# Editing a nanobody against zebrafish WDR83

The target is WD repeat domain-containing protein 83 (wdr83) from Danio rerio: MAFPQPRPQAPQLPQHLWRTVDCQQGAVRAVRFNADGNYLLTCGSDKSLKLWSVSRGTLLKTYSGHGYEVLDADGSYDNSQLCSCSSDKTVILWDVASGQVTRKLRGHAGKVNCVQFNEEATVMLSGSIDGTVRCWDTRSRRMEPIQILDESQDGISSLKVSEHELLTGSVDGRVRRYDLRMGQLQVDYIGSPITCVCFSRDGQCTLSSSLDSTVRLLDKSTGEMLGEYSGHVNKGYKLDCCLTDKDTHVLSCSEDGHVYYWDLVEGSLTLKLPVGKAVVQSLSFHPTEPRLLTSMEGRVQVWGAEPEDAAENES

The starting binder is a 123-residue nanobody: QVQLVETGGGLVQPGGSLRLSCTASGFTFSEYWMNWVRQAPGKGLEWLSGISYSGGSTSYADSVKGRFTISRDNAKNTLYLQMNSLQPDDTAVYFCARSEIYGDSHLGYFDYWGQGTQVTVSS

Predicted structure:
Amino acid sequence: MAFPQPRPQAPQLPQHLWRTVDCQQGAVRAVRFNADGNYLLTCGSDKSLKLWSVSRGTLLKTYSGHGYEVLDADGSYDNSQLCSCSSDKTVILWDVASGQVTRKLRGHAGKVNCVQFNEEATVMLSGSIDGTVRCWDTRSRRMEPIQILDESQDGISSLKVSEHELLTGSVDGRVRRYDLRMGQLQVDYIGSPITCVCFSRDGQCTLSSSLDSTVRLLDKSTGEMLGEYSGHVNKGYKLDCCLTDKDTHVLSCSEDGHVYYWDLVEGSLTLKLPVGKAVVQSLSFHPTEPRLLTSMEGRVQVWGAEPEDAAENES
Amino acid sequence: QVQLVETGGGLVQPGGSLRLSCTASGFTFSEYWMNWVRQAPGKGLEWLSGISYSGGSTSYADSVKGRFTISRDNAKNTLYLQMNSLQPDDTAVYFCARSEIYGDSHLGYFDYWGQGTQVTVSS
């Protein structure tokens, strides 16, 4: 028997509460870091989108213009623009600094569940319960989508863009990956309504969550299932999942008021983070640091890997 | 005002078939998951089946799987339940029920219910 191995150095997992923000937006349907992780967006059932400083926990701006709940939002890489989508069936492009609506885009026949810029912020992509993904040119005066993807047999719940690829999750139980340059489509059949999709940080895997209370990791190129993570509750809500900043752990929201962490490789539960006593509906992981946002009802919480005061002790 | 009205119940012999309908009004039908639930005499509510926005996903309780088929026609704002191979223990009041947008589940948070339609399976 070898010597006791060194205990794994504590994975830098956000488990220490740094901040609670009562957003005053009704229920917060989605919480998102911006591209550099210094700001966060909150999508309110009160029809508002709000931008906050992560470090100070202070409200910077409120964006009003949607006619019903805001369901998702994204910030452009240069922090100049925001996009949002809503139960009002629209996608809005905002100018960050002025707070003005640049475009209000109609065409979806149902609620718009998800929206994201491509990396260059030249295109917005939106997914709706109408079963379509629509691509919108951010620089054109045209109000028509430049492309409509209608392969899904039911609503789109989640989408993510990475380089030239679009990943979508549908209520029809399928994860679809589009190569937007080559016009190719790969379909992975999960068999239960999908609630969230994302890419691994290294771009080699896809992650999906579904209403069978299971998160699955697939090899992007082959479609082979590499991991399966369960023990949480996801039976009736569009809950988020993600990977940590270094692809060490899988996270999922849960209806039981926790965020679950699993070791990516071993599949074992590492941490069951108590957020509260209601559904944890949304989460977002910092692009480069072990920092997590959660939303539960009207509350957003910021979590760090160490007690907050450790960094502030230096003069 | 949200309304759900079930029709198509009645008396049927064992082994027979019935088709239930639920007509929806007062809301945008295609924006909701829809469900069938039944209540046998002296029993609690039993969820039977659910269907997603445009029918891309359906689910069934084990007690009816293979015998019942849920469907919807969003152009007609109507939910259906085709019931085959009916037996006396299928005798119940059958309800259609709407799931909230973010609260879908088998026994989840149904916010509106119909009045129900009686199905009686008897020789």
């Amino acid at each position: 028997m070898a010597f006791p191995q060194p205990r794994p150095q504590a994975p830098q997992l956000p488990q220490h509460l740094w901040r609670t923000v009562d957003c005053q937006q009704g229920a917060v349907r989605a919480v998102r870091f911006n591209a550099d992780g210094n700001y966060l967006l909150t999508c309110g059932s009160d029809k508002s989108l709000k931008l906050w400083s992560v470090s100070r926990g202070t409200l910077l701006k409120t964006y009003s213009g949607h006619g019903y709940e805001v369901l998702d939002a994204d910030g452009s890489y240069d922090n100049s623009q925001l996009c949002s989508c809503s139960s009002d069936k629209t996608v809005i492009l905002w100018d960050v600094a002025s707070g003005q609506v640049t475009r209000k885009l109609r065409g979806h026949a149902g609620k718009v569940n998800c929206v994201q810029f491509n990396e260059e912020a030249t295109v917005m992509l939106s997914g709706s319960i109408d079963g379509t993904v629509r691509c919108w040119d951010t620089r054109s005066r045209r109000m028509e989508p430049i492309q409509i993807l209608d392969e899904s047999q039911d609503g789109i719940s989640s989408l993510k863009v990475s380089e030239h690829e679009l990943l979508t999750g549908s209520v029809d139980g399928r994860v679809r990956r589009y190569d937007l340059r080559m016009g190719q489509l790969q379909v992975d059949y999960i068999g239960s309504p999908i609630t969230c999709v994302c890419f691994s940080r290294d771009g080699q895997c896809t992650l999906s969550s579904s209403l069978d209370s299971t998160v699955r990791l697939l090899d992007k190129s082959t479609g082979e299932m590499l991991g399966e993570y369960s023990g949480h509750v996801n039976k009736g809500y569009k809950l988020d999942c993600c990977l940590t900043d270094k692809d060490t752990h899988v996270l999922s929201c849960s209806e039981d008021g926790h965020v679950y962490y699993w070791d990516l490789v071993e599949g074992s539960l590492t941490l069951k983070l108590p957020v509260g006593k209601a559904v944890v509906q949304s989460l977002s992981f910092h692009p480069t640091e072990p920092r997590l946002l959660t939303s539960m009802e009207g509350r957003v919480q910021v979590w760090g890997a160490e007690p907050e005061d450790a960094a502030e002790n230096e003069s | 005002q949200v309304q759900l009205v079930e029709t198509g119940g009645g008396l049927v012999q064992p082994g027979g078939s019935l088709r239930l309908s639920c007509t929806a009004s007062g809301f945008t039908f295609s924006e909701y998951w829809m469900n069938w639930v039944r209540q046998a005499p002296g029993k609690g509510l039993e969820w039977l089946s659910g269907i997603s926005y445009s029918g891309g996903s359906t689910s069934y309780a084990d007690s009816v799987k293979g015998r019942f088929t849920i469907s919807r026609d969003n152009a007609k704002n109507t939910l259906y339940l085709q019931m085959n191979s009916l037996q006396p223990d299928d005798t119940a009041v059958y309800f259609c029920a709407r799931s909230e947008i973010y609260g879908d589940s088998h026994l989840g948070y149904f916010d509106y219910w119909g009045q129900g339609t009686q199905v009686t399976v008897s020789s």

Numbering runs sequentially along each chain. Every structure and effect here comes from a computed prediction of the interface, with nothing measured.

The site consists mostly of target loops. The binder's CDR2 hydrogen-bonds to target Asp154 and, with CDR1, covers the target's nonpolar Ile129, Val171, Pro193 and Leu211. CDR3 reaches target Tyr237 and Lys238.

## Round 1: E31T, Y53S, S54G, G56S and S57Y

Binder Glu31 forms a salt bridge with target Lys89 and touches Ile129. Binder Tyr53 lies against target Ile129, Asp154 and Val171, binder Ser54 and Gly56 make backbone hydrogen bonds to that aspartate, and binder Ser57 meets target Val171 and Pro193. Would you expect these five edits to help?

Yes, they are predicted to help, and all enter the running best. Thr31 trades the salt bridge for contact with target Ala109, Gly110 and Asp130. Ser53 and Ser56 add side-chain hydrogen bonds to target Asp154, Gly54 keeps its backbone bond, and Tyr57 rests on target Pro193. Surrounding a carboxylate with small hydroxyl donors plausibly helps, though no single edit can take the credit.

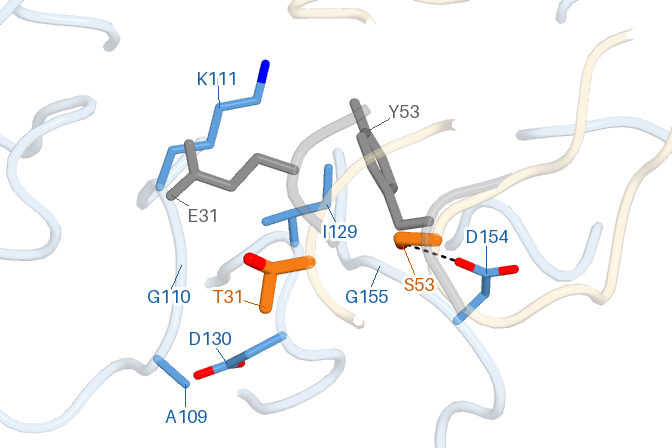
E31T and Y53S, with old side chains gray, new ones orange and target residues, including Ala109, Ile129 and Asp154, blue. Only one of the repeated predictions is pictured each time, with dashes for its possible hydrogen bonds; the text follows the consensus of the predictions, so the two can differ.

## Round 2: G103W and S105M

Binder Gly103 and Ser105, in CDR3, have no lasting contact with the target. What happens when both are enlarged?

Predicted binding is about unchanged, so the running best stays. Trp103 only grazes target Gly236, and Met105 finds no partner. Binder Glu100 swaps its backbone bond to target Lys111 for a salt bridge, while binder Tyr109 leaves target Tyr237. The added bulk apparently buries little target surface.

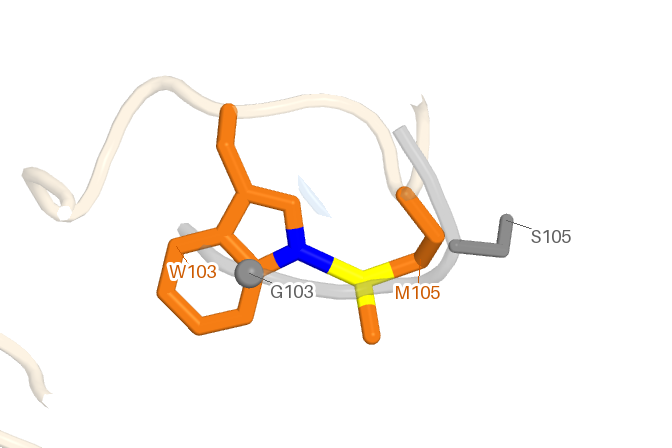
G103W and S105M, with the old binder laid onto the new pose and no target residue near enough to draw.

## Round 3: G103W and H106P

Binder Gly103 has no steady partner, and binder His106 brushes target Tyr237 and Glu255. Do tryptophan and proline here strengthen binding?

No, modelled binding stays about the same, and neither edit is kept. Trp103 lies against target Val171, Gly236, Tyr237 and Lys238, bonding backbone to backbone with Gly236. However, binder Trp33 leaves target Val171, and binder Glu100 and Tyr109 lose hydrogen bonds, so gains and losses may cancel.

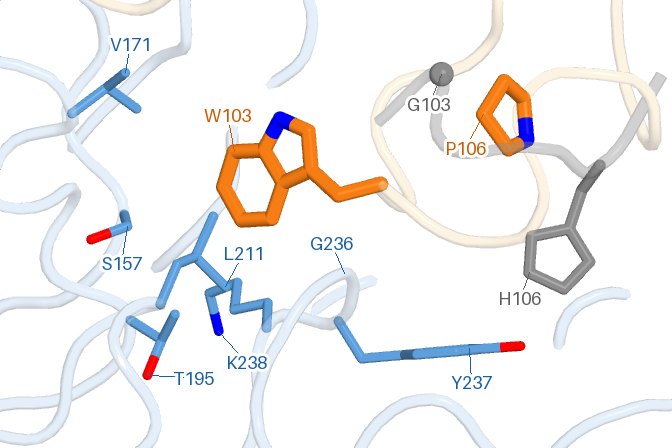
G103W and H106P, with the old binder laid onto the new pose, near target Val171, Gly236, Tyr237 and Lys238.

## Round 4: G54Y, S56R and Y102L

Binder Gly54 and Ser56 hydrogen-bond to target Asp154, while binder Tyr102 touches target Val171, Leu211, Gly236 and Tyr237. Would skipping these edits mean missing a better binder?

No, predicted binding declines sharply, and they are discarded. The binder cannot be placed reliably, leaving no new contacts to interpret. Large side chains may disrupt the CDR2 turn, but their effect cannot be separated from that of Y102L.

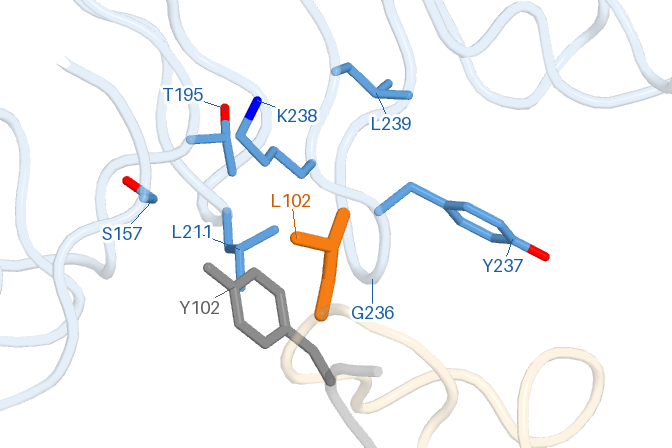
Y102L, with target residues including Leu211, Gly236 and Tyr237.

## Round 5: T31E, E100G and I101W

Binder Thr31 sits against target Ala109, Gly110, Ile129 and Asp130. The backbone of binder Glu100 bonds to target Lys111, and binder Ile101 skims target Gly236. Do these edits help or hurt?

They hurt badly in the prediction, and the running best stands. Glu31 regains the salt bridge to target Lys89 but keeps only Gly110 of threonine's neighbours. Gly100 loses contact, while Trp101 reaches target Val171 and Leu211. Lost packing and a floppier CDR3 could both contribute.

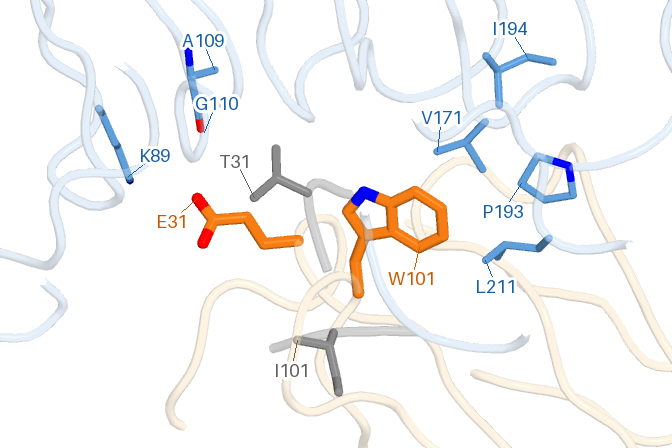
I101W and T31E, with target Lys89, Gly110, Val171 and Leu211.

## Round 6: Y102E

Binder Tyr102 lies among target Val171, Leu211, Gly236 and Tyr237. What does a glutamate here do to affinity?

It raises predicted affinity slightly, and Y102E joins the running best. Glu102 instead contacts target Lys111 and Ile129 and hydrogen-bonds to Asn113, while binder Asp104 gains a backbone bond with target Lys235. A carboxylate probably suits the neighbouring lysine and amide.

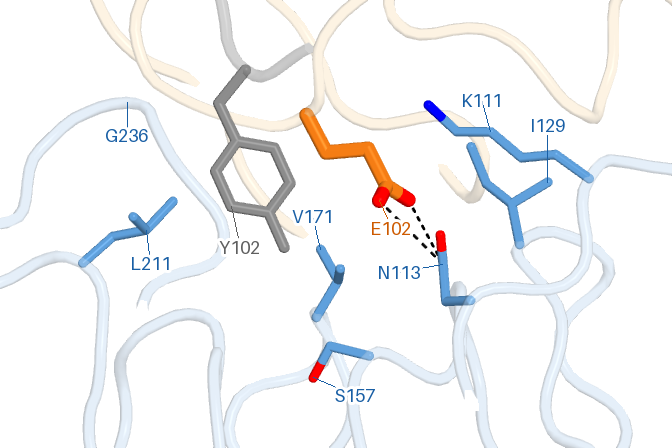
Y102E, with target Lys111, Asn113, Ile129 and Val171.

## Round 7: I101W and E102Y

Binder Ile101 just reaches target Gly236, and binder Glu102 engages target Lys111, Asn113 and Ile129. Would you expect two aromatic replacements to help?

No, modelled engagement seems unaffected, and neither is adopted. Trp101 meets target Val171 and Lys238, while Tyr102 touches only target Gly236. The new packing may just offset the lost polar contacts.

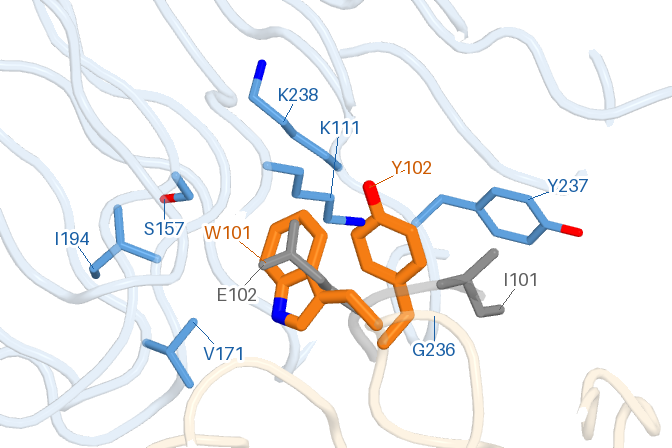
E102Y and I101W, with target Lys111, Val171, Gly236 and Lys238.

## Round 8: Y109L

Binder Tyr109, late in CDR3, hydrogen-bonds to target Tyr237. What consequence does leucine have?

Predicted binding becomes weaker, so tyrosine stays. Leu109 still touches target Tyr237, as binder Ile101 now does, but its side chain cannot hydrogen-bond. Binder Asp104 also loses its bond with target Lys235, suggesting that polar anchoring matters for this CDR3 arrangement.

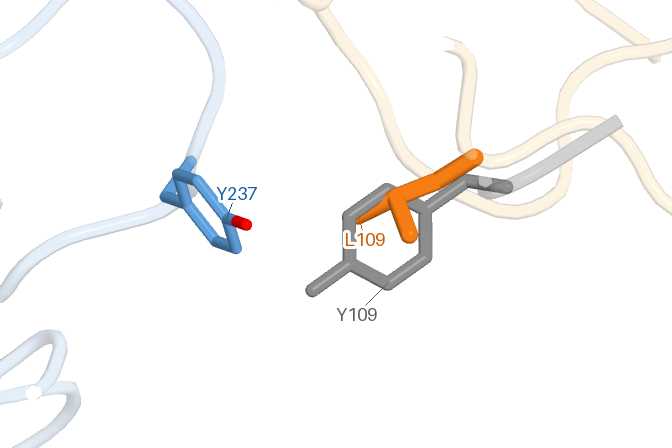
Y109L, with target Tyr237.

## Round 9: S105M

Binder Ser105 makes no stable target contact. Does methionine alone strengthen binding?

No, computed binding gets far weaker, and the edit is dropped. Met105 has no partner either. Binder Glu102 loses target Lys111 and Asn113 as binder Glu100 forms a salt bridge with that lysine, and target Ile129 exchanges binder Ser53 for binder Ile101. The loop may rearrange, but the contacts do not explain so large a fall.

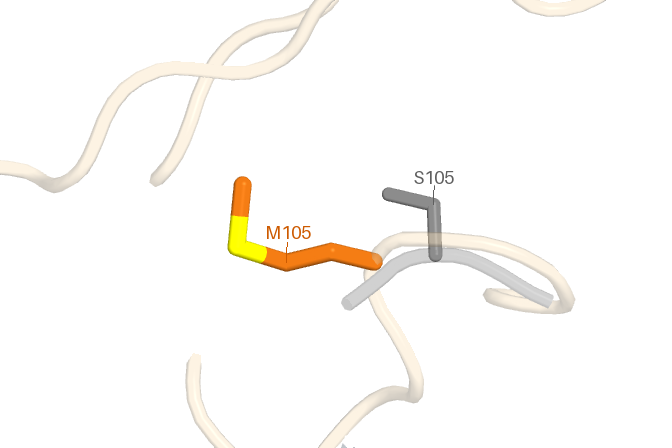
S105M, with no target residue near enough to draw.

## Round 10: G103W and H106P

Binder Gly103 now lightly touches target Leu211, Lys235 and Gly236, while binder His106 has no steady contact. Would passing over this pair mean missing a better binder?

Yes, it is predicted to bind better, and both edits enter the running best. Trp103 spreads across target Ser157, Val171, Thr195, Leu211, Tyr237 and Lys238. Binder Glu102 gains a salt bridge with target Lys111, and binder Tyr57 reaches target Leu211, although hydrogen bonds to target Asn113, Lys235 and Tyr237 disappear.

Only Y102E separates this design from round 3's, so removing that tyrosine may have freed the patch for the broad indole ring. Pro106 has no partner and might shape the loop, but its share is not isolated.

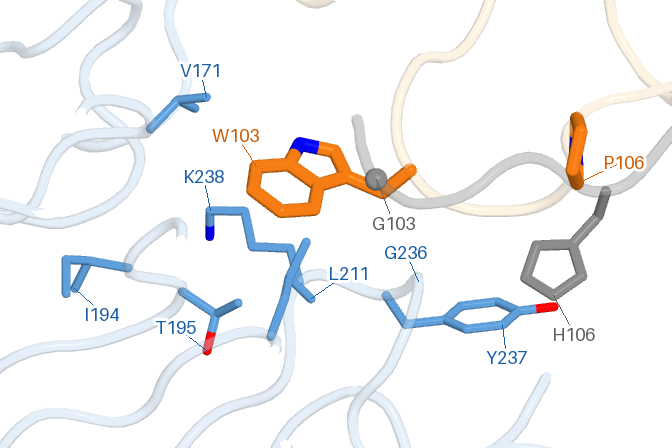
G103W and H106P, with target Val171, Thr195, Leu211, Tyr237 and Lys238.

## Round 11: S56T and S105M

Binder Ser56 bonds to target Asp154 and touches Asp172, while binder Ser105 remains unengaged. Do these edits help or hurt?

Neither, by prediction, and the running best holds. Thr56 preserves the bonds and adds target Gln153, and Met105 still finds no partner. Methionine's earlier cost seems to depend on the surrounding sequence.

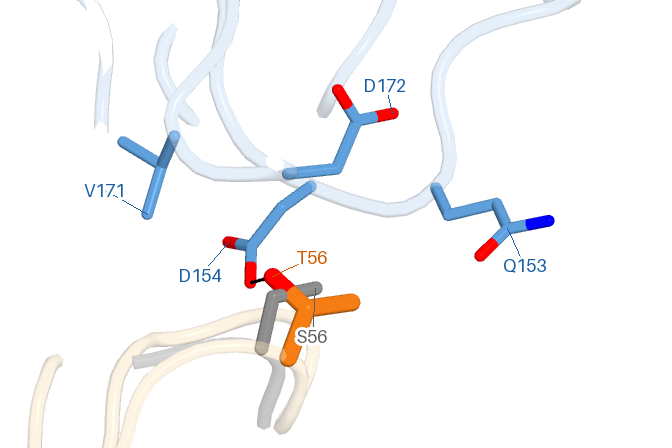
S56T, with target Gln153, Asp154, Val171 and Asp172.

## Round 12: I101D and S105M

Binder Ile101 grazes target Lys111, and binder Ser105 lacks steady contact. What do aspartate and methionine do to affinity?

They leave predicted affinity about unchanged and are not kept. Asp101 only brushes target Arg29 and Lys111, and Met105 stays unengaged. Binder Glu102 exchanges its salt bridge for a hydrogen bond to target Asn113, perhaps an even trade.

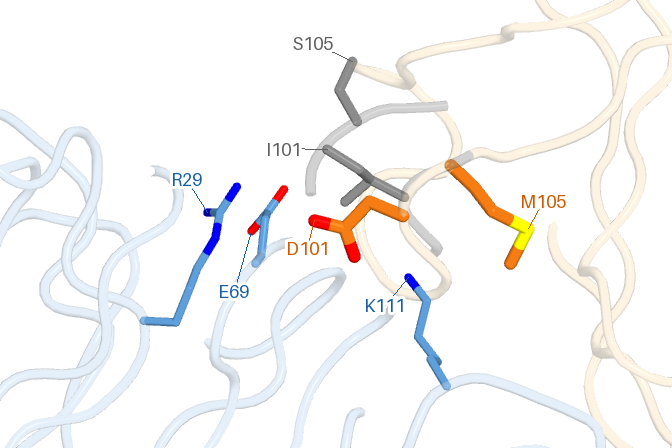
I101D and S105M, with target Arg29, Glu69 and Lys111.

## Round 13: I101D and S105L

Again binder Ile101 skims target Lys111 and binder Ser105 has no partner. Would you expect aspartate to help when paired with leucine?

No, computed engagement seems unaffected, so the running best stays. Leu105 makes no lasting contact. Asp101 forms a salt bridge with target Lys111, but binder Glu100 loses its backbone bond there. That lysine may already have all the partners it can use.

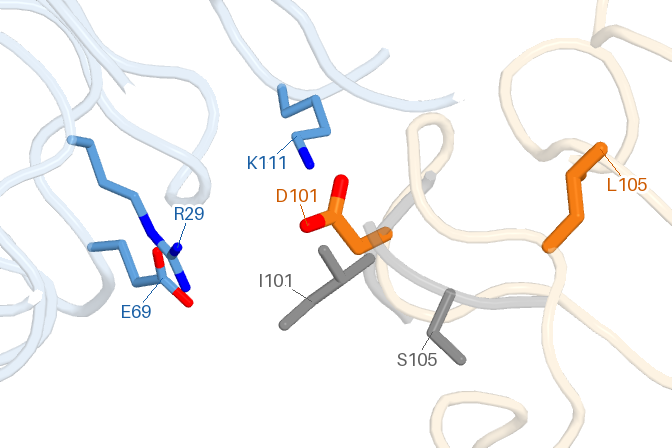
I101D and S105L, with target Arg29, Glu69 and Lys111.

## Round 14: G54R

Binder Gly54 bonds to target Asp154 through its backbone. What follows from placing arginine here?

Modelled binding becomes weaker, and glycine stays. Arg54 keeps that bond and adds others to the backbone of target Asp130 and Ser152, yet binder Ser53 and Gly55 lose theirs to target Asp154. Glycine probably permits a turn whose shape is worth more than the added contacts.

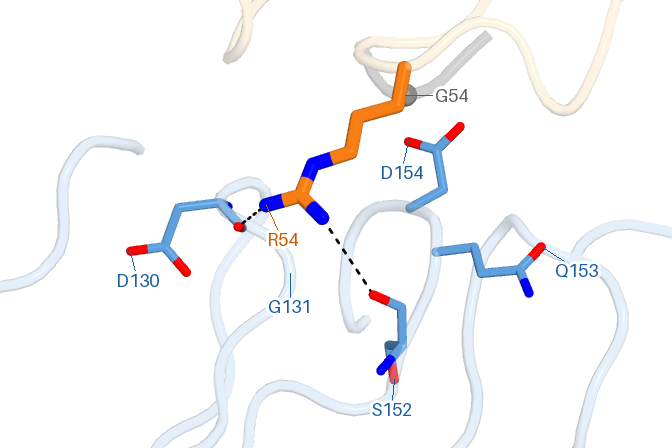
G54R, with target Asp130, Ser152, Gln153 and Asp154.

## Round 15: S56T

Binder Ser56 holds target Asp154 through backbone and hydroxyl, beside target Asp172. Does threonine alone strengthen binding?

No, predicted binding stays about the same, and serine remains. Thr56 keeps both bonds and also touches target Gln153. The shared hydroxyl likely does the work, with the methyl adding little.

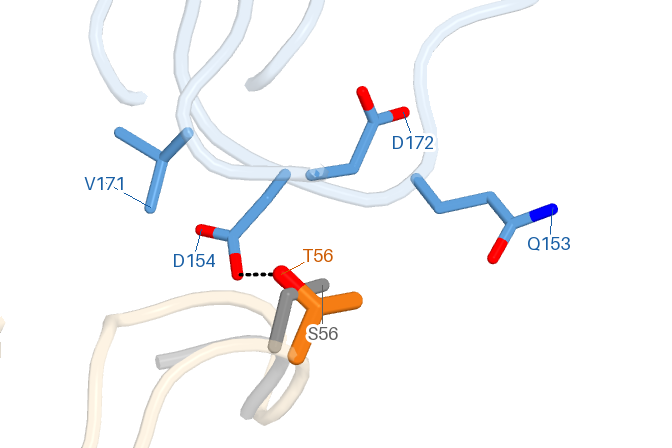
S56T, with target Gln153, Asp154, Val171 and Asp172.

## What this target wants

The best design is round 10's, carrying E31T, Y53S, S54G, G56S, S57Y, Y102E, G103W and H106P. Its interface is confidently modelled, and it is predicted to bind far better than the start.

Its sequence is: QVQLVETGGGLVQPGGSLRLSCTASGFTFSTYWMNWVRQAPGKGLEWLSGISSGGSYTSYADSVKGRFTISRDNAKNTLYLQMNSLQPDDTAVYFCARSEIEWDSPLGYFDYWGQGTQVTVSS

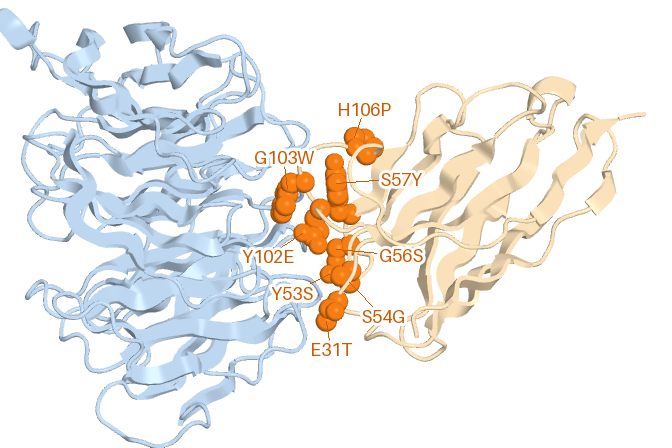
The final complex, with the target pale blue, the binder pale orange and side chains that differ from the start as orange spheres.

The predictions favor a compact CDR2 turn, binder Ser52 to Ser56, that surrounds target Asp154 with backbone and hydroxyl hydrogen bonds, with glycine at 54 and serine or threonine at 56. Alongside it, binder Thr31 fits against target Ala109, Gly110 and Asp130, and the binder's aromatic Trp33 and Tyr57 cover target Val171, Pro193 and Leu211, though none of these three is tested alone.

In CDR3, they favor a combination: glutamate at 102 facing target Lys111, tryptophan at 103 across the target's Val171, Leu211 and Tyr237 patch, and proline at 106.

They argue against bulk at binder position 54, and against leucine at 109 where tyrosine supplies a hydrogen bond. An extra acid at 101 brings no predicted gain in the pairs tried, and larger nonpolar residues at 105 range from neutral to very costly. Above all, the predictions favor new contacts that leave the bonds around target Asp154 intact.